# Designing a minibinder against a BrnT family toxin

The binder covers a face of a bacterial BrnT family toxin where a β-sheet meets a helix. The middle of this surface is largely hydrophobic. A loop bearing a phenylalanine borders it on one side, and an acidic loop on another.

Target sequence: MHFEWDPKKAALNHRKHGVTFEEATSTLRDSFSATTRDPDHSEDEERYITFGVSSQGRLLTVSHTERGNAIRIISARLATNAERQIYEED

Starting binder, 88 residues: PSNRRLRLMARNVLEEANDPDFRGTFTAYKNDRGELVVVLREGDFVQRPVFSSPDGRFSDDEVVRYLKRSLREGLKKVRIWRLWLRNR

All structures and binding outcomes described here are computed predictions, not measurements.

The binder's third strand pairs with the target through a backbone hydrogen bond from V46 to target T35. Its second helix lays I80, W81, L83 and W84 across the sheet and helix. Binder P49, F51, R69 and E73 gather around target F32, while binder R88 forms salt bridges with target D38 and D40. Each round mutates the parent sequence, meaning the best binder so far.

1. K77→W is predicted to render the binder far stickier toward the target. The lysine, in the second helix, hydrogen-bonds to the backbone of target F32 and rests on target A34. Tryptophan keeps both contacts and also reaches target F51, G52, V53, L59 and Y87. Its indole probably suits this site by pairing a hydrogen-bond donor with a broad nonpolar face. Binder Q47 also gains a bond to the target F32 backbone, and binder W81 and W84 now meet target F51. The mutation enters the parent sequence.

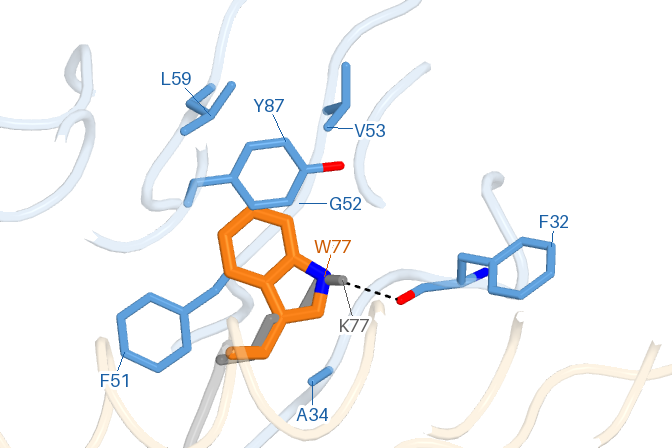
K77→W with target F32, A34, F51, G52, V53, L59 and Y87, showing the old side chain in gray, the new in orange and target residues in blue. Here and below, any dashes link polar atoms that lie close in one sampled model; some don't hold up in repeat predictions, and the text doesn't count them.

2. With R48→K, the binder is predicted to be on par with the parent sequence. Either side chain at this loop position only grazes target S31 and S33, and the charge is conserved. The parent keeps R48.

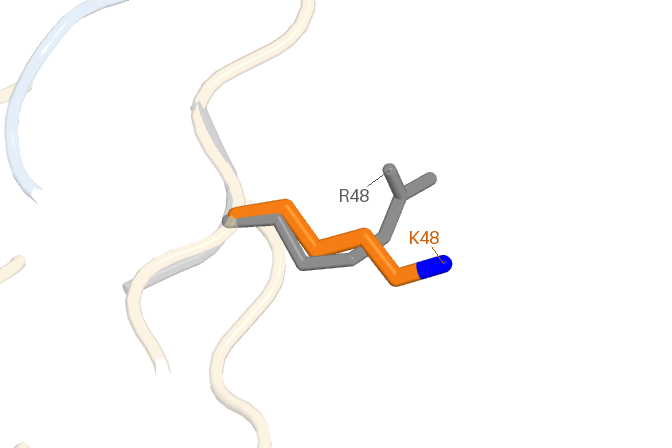
R48→K, with no target residue near enough to draw.

3. In this model, D32→E appears to leave the binder no better or worse at binding. Neither acid holds a contact with the target from this loop. A salt bridge appears elsewhere, between binder R79 and target E89, without evident benefit. The mutation is not kept.

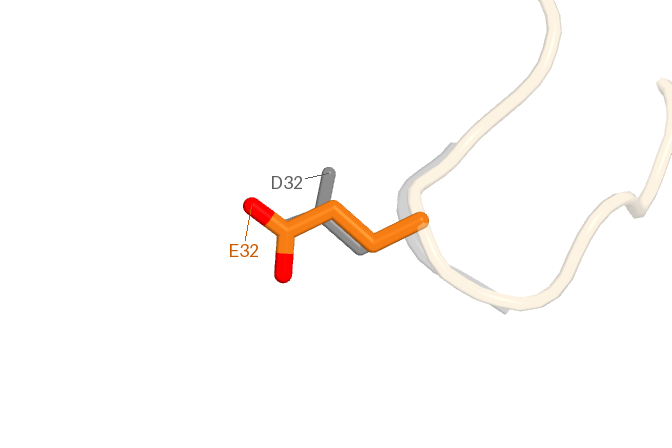
D32→E, with no target residue within drawing range.

4. T27→D, placed in the parent sequence, leaves predicted binding about where it was. This first-strand position lies off the interface before and after. Binder R79 again pairs with target E89, while binder R88 loses its packing against target D40. The parent is unchanged.

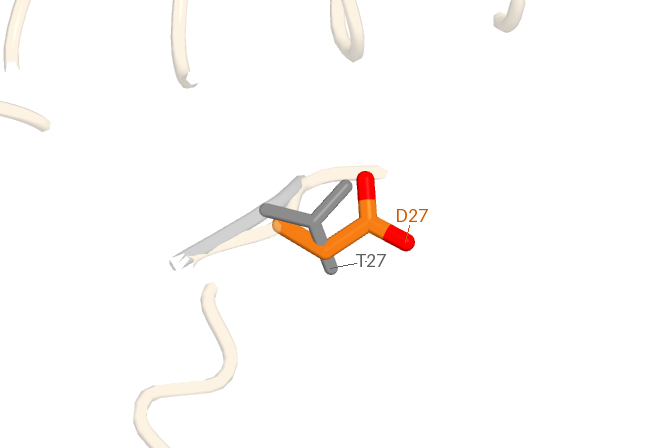
T27→D, with no target residue close enough to show.

5. V50→T, F51→L, R69→K and W84→Y together signal a large predicted loss of affinity. Binder L51 loses the phenylalanine's contact with target F32, although binder K69 and now Y66 touch that ring. Binder T50 remains marginal. Y84 stays on target I49 and F51 but leaves D38, and binder W81 loses its hydrogen bond to target T36. Shrinking the aromatic side chains may be the cost, but no single mutation can be blamed. All are dropped.

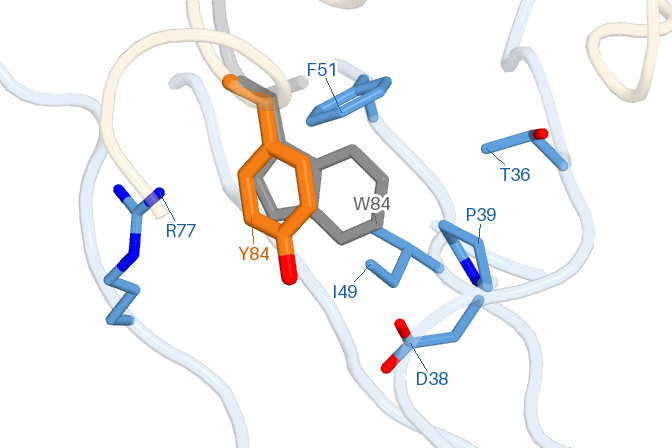
W84→Y with target T36, D38, P39, I49, F51 and R77.

6. The combination F45→H, W77→F, W81→F and W84→R greatly hurts predicted binding. H45 only brushes the target strand. Lacking the indole NH, F77 and F81 lose the hydrogen bonds to target F32 and T36, respectively, and F77 no longer reaches target G52, V53 or L59. R84 trades hydrophobic packing for bonds to target T61 and E83, close to the like charge of target R77. These polar gains apparently fail to compensate, and the parent stands.

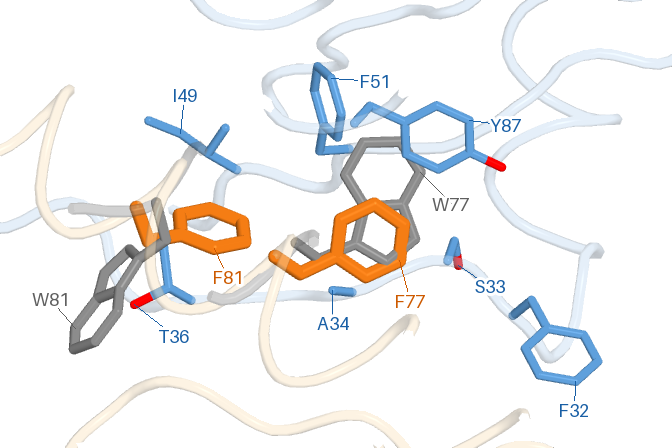
W77→F and W81→F with target F32, S33, A34, T36, I49, F51 and Y87.

7. F51→E renders the binder less sticky in the prediction. The binder's loop phenylalanine lies against target F32, whereas glutamate makes no lasting contact. Binder Y66 meets that ring instead, as in round 5, but seems an inadequate substitute for the original aromatic pairing. The parent keeps F51.

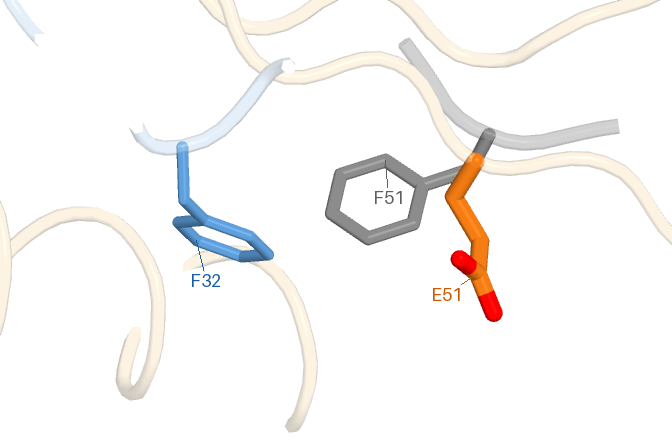
Binder F51→E with target F32.

8. With V50→K, R69→L, S70→I and W81→H, the design is expected to be a poorer binder than the parent sequence. H81 preserves the contacts with target T36 and F51, and K50 stays peripheral. The losses cluster at target F32: binder positions 69, 70 and 73 let go of it, and W77 loses its bond to that backbone. Binder E73 also loses its bond to target Y87. These losses plausibly explain the decline, and the set is discarded.

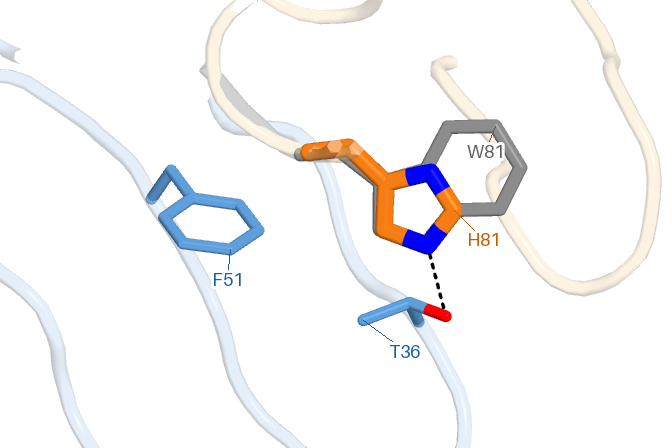
W81→H with target T36 and F51.

9. In this model, L83→H appears to leave the binder far worse at binding. Leucine nestles against A82, E83 and I86 of the target helix, while histidine retains only I86. A flat, polar ring probably fits this patch poorly. Other contacts also go, including the bond from binder K76 to the target Y87 backbone. L83 stays.

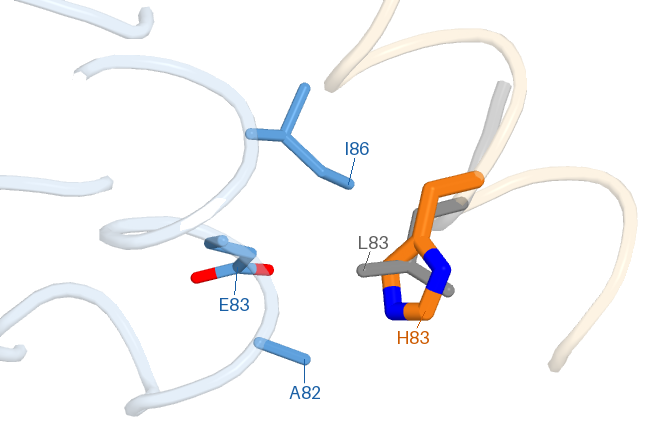
L83→H with target A82, E83 and I86.

10. W77→Q, placed in the parent sequence, shifts predicted binding sharply for the worse. Glutamine hydrogen-bonds to the backbones of target F32 and A34 but abandons target F51, G52, V53, L59 and Y87. Lysine and glutamine thus offer bonding with little coverage, and phenylalanine partial coverage without bonding. Tryptophan, which is retained, seems to succeed by supplying both.

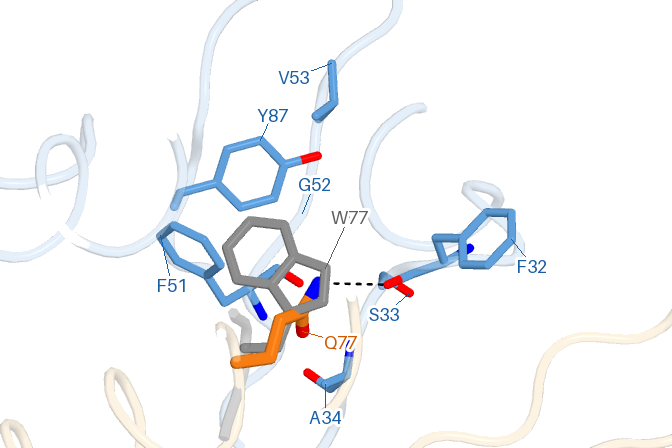
W77→Q with target F32, S33, A34, F51, G52, V53 and Y87.

11. F45→D, R48→A, P49→R and R88→E together point to a large predicted loss of affinity. The binder cannot be placed reliably on the target, so its new contacts are unknown. Charges replace the nonpolar groups that met target A34 and F32, and E88 might be repelled by target D38 and D40. None is carried forward.

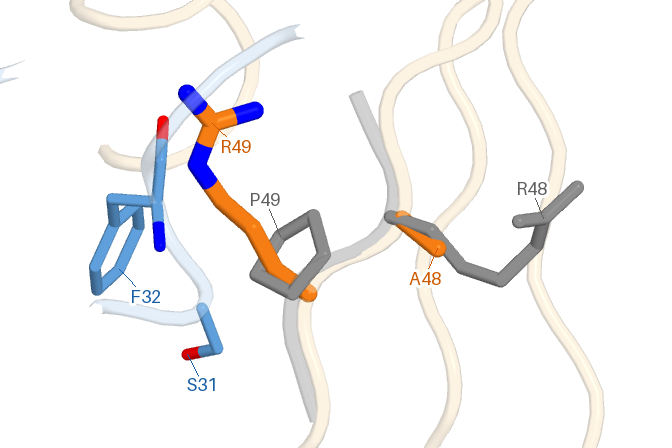
P49→R and R48→A, laid onto the parent's pose, with target S31 and F32.

12. The combination P49→Y, R69→M, S70→Y and R88→F severely hurts predicted binding, and the binding geometry is again uncertain. Tyrosines could crowd target F32, and F88 cannot form the parent's salt bridges to target D38 and D40, but these explanations are conjecture. The parent stands.

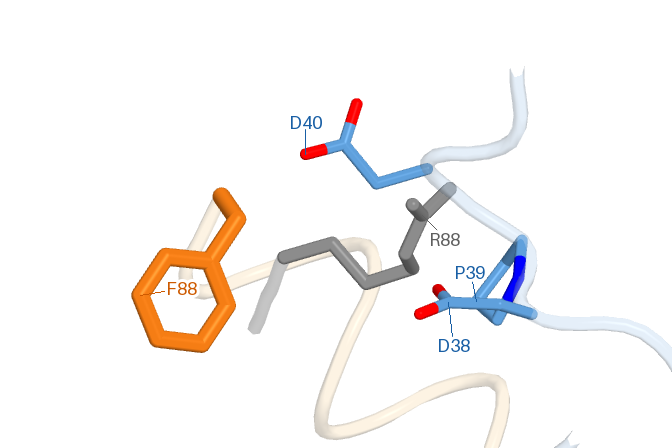
R88→F with target D38, P39 and D40.

13. F45→M, P49→E, R79→P and R88→M are predicted to render the binder far less sticky. No dependable arrangement of the complex emerges. Proline may distort the helix where binder R79 met target I86, while E49 puts a charge at the site facing target F32 and M88 removes one beside the acidic loop. The set is dropped.

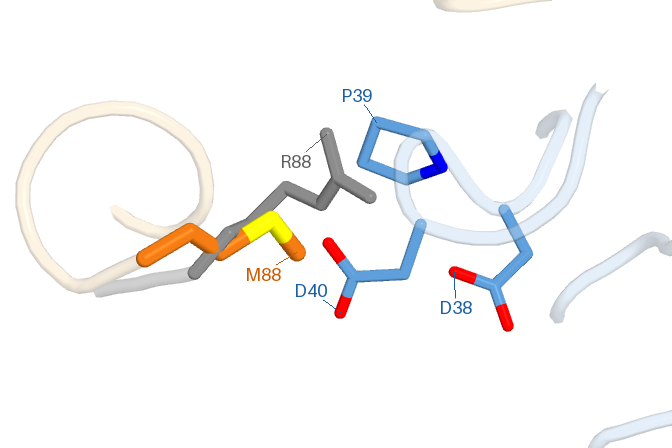
R88→M with target D38, P39 and D40.

14. With V46→S, Q47→F, R69→V and I80→N, the design is expected to bind far more poorly than the parent sequence. Its placement is too doubtful to assign contacts. Serine may weaken the strand that pairs with target T35, F47 lacks a side-chain donor for the target F32 backbone, and N80 brings an amide to a hydrophobic site. The parent is unchanged.

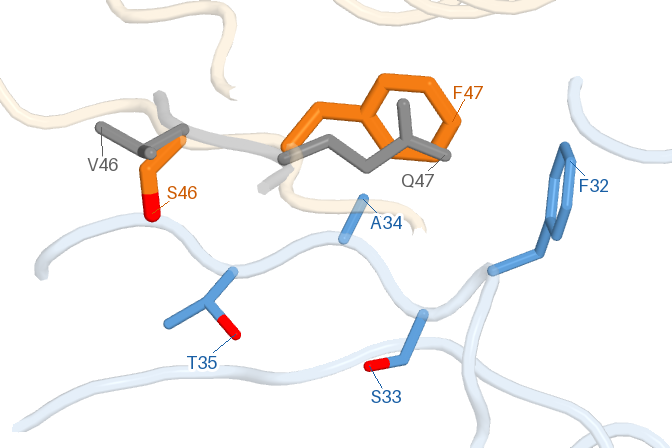
Q47→F and V46→S with target F32, S33, A34 and T35.

15. In this model, W81→R appears to leave binding no better or worse. Arginine reproduces the hydrogen bond to target T36 and the packing against target T36 and F51, as histidine does in round 8. A sizeable side chain with a donor may therefore suffice here. The parent keeps W81.

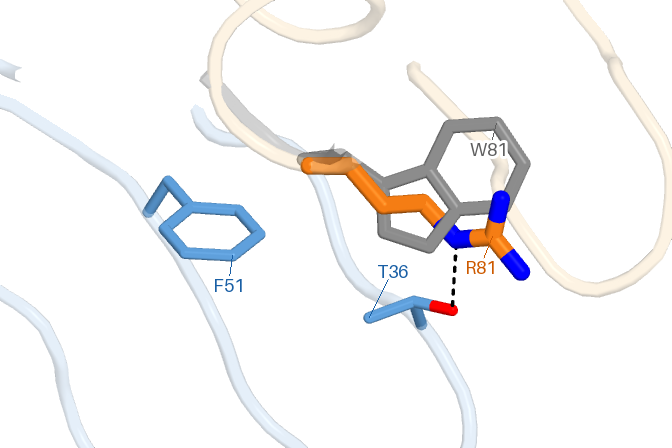
W81→R with target T36 and F51.

16. I80→L, placed in the parent sequence, shifts predicted binding very unfavorably. Leucine keeps target F51 and E83 but loses I86 and Y87, and binder W77 slips off target V53. Because the two side chains are isomers, shape is the likely cause: isoleucine branches at the β-carbon, leucine one carbon farther out. The mutation is rejected.

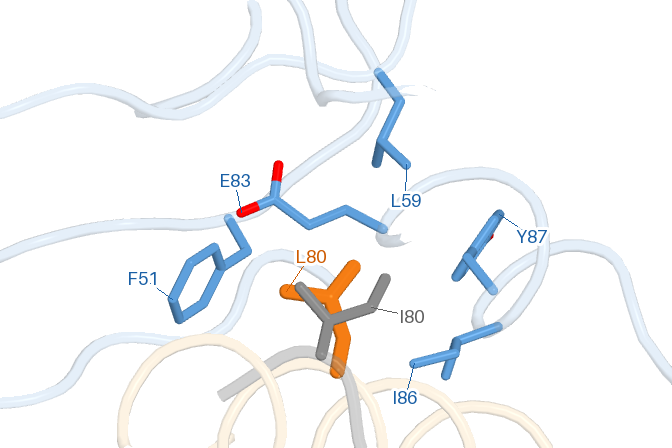
I80→L with target F51, L59, E83, I86 and Y87.

17. F45→L, R48→D, I80→V and R88→K together signal a predicted gain in affinity. Where F45 met only target A34, L45 also covers target T35, T36 and F51. D48 makes no steady contact, and K88 preserves the salt bridges to target D38 and D40. The β-branched V80 gives up target I86 but, unlike leucine, holds Y87. Elsewhere, binder D44 leaves target R37, W77 leaves target V53, and K76 loses its bond to target Y87. The wider reach of L45 may outweigh these losses, though its effect is not isolated. All four mutations are kept.

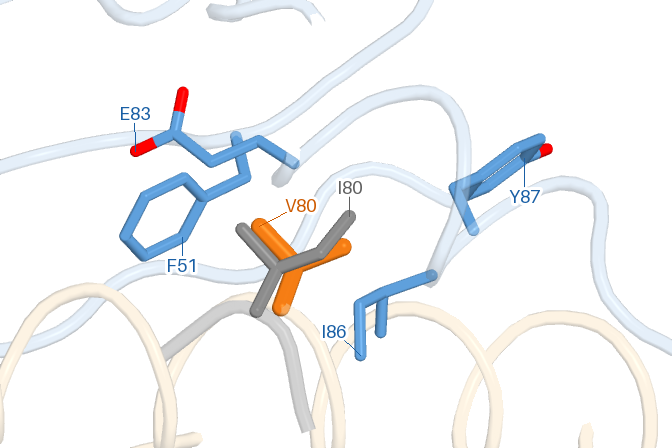
I80→V with target F51, E83, I86 and Y87.

The best design comes from round 17 and carries F45→L, R48→D, K77→W, I80→V and R88→K. It is predicted to bind far better than the starting binder, with a confidently modelled interface.

Final binder: PSNRRLRLMARNVLEEANDPDFRGTFTAYKNDRGELVVVLREGDLVQDPVFSSPDGRFSDDEVVRYLKRSLREGLKWVRVWRLWLRNK

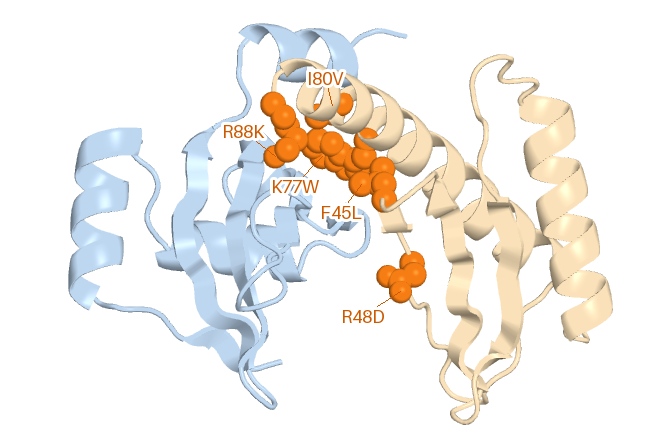
The final complex, with the target in pale blue, the binder in pale orange and side chains that differ from the start as orange spheres.

The predictions most clearly favor tryptophan at binder position 77, where it bonds to the target backbone and covers the hydrophobic center. Nearby they favor a β-branched aliphatic residue at binder position 80 and leucine at 83. Position 81 accepts tryptophan or arginine as a donor to target T36, and phenylalanine at 51 suits target F32.

Other binder preferences rest on combined mutations and are less certain: leucine at 45, V46 and Q47 along the paired strand, P49 and R69 around target F32, tryptophan at 84, and a positive charge at 88 facing the acidic loop. The substitutions tried alone at 27, 32 and 48 make little predicted difference. The predictions argue against small or polar replacements at 77, leucine at 80, histidine at 83, glutamate at 51, and combinations that strip away the contacts around target F32.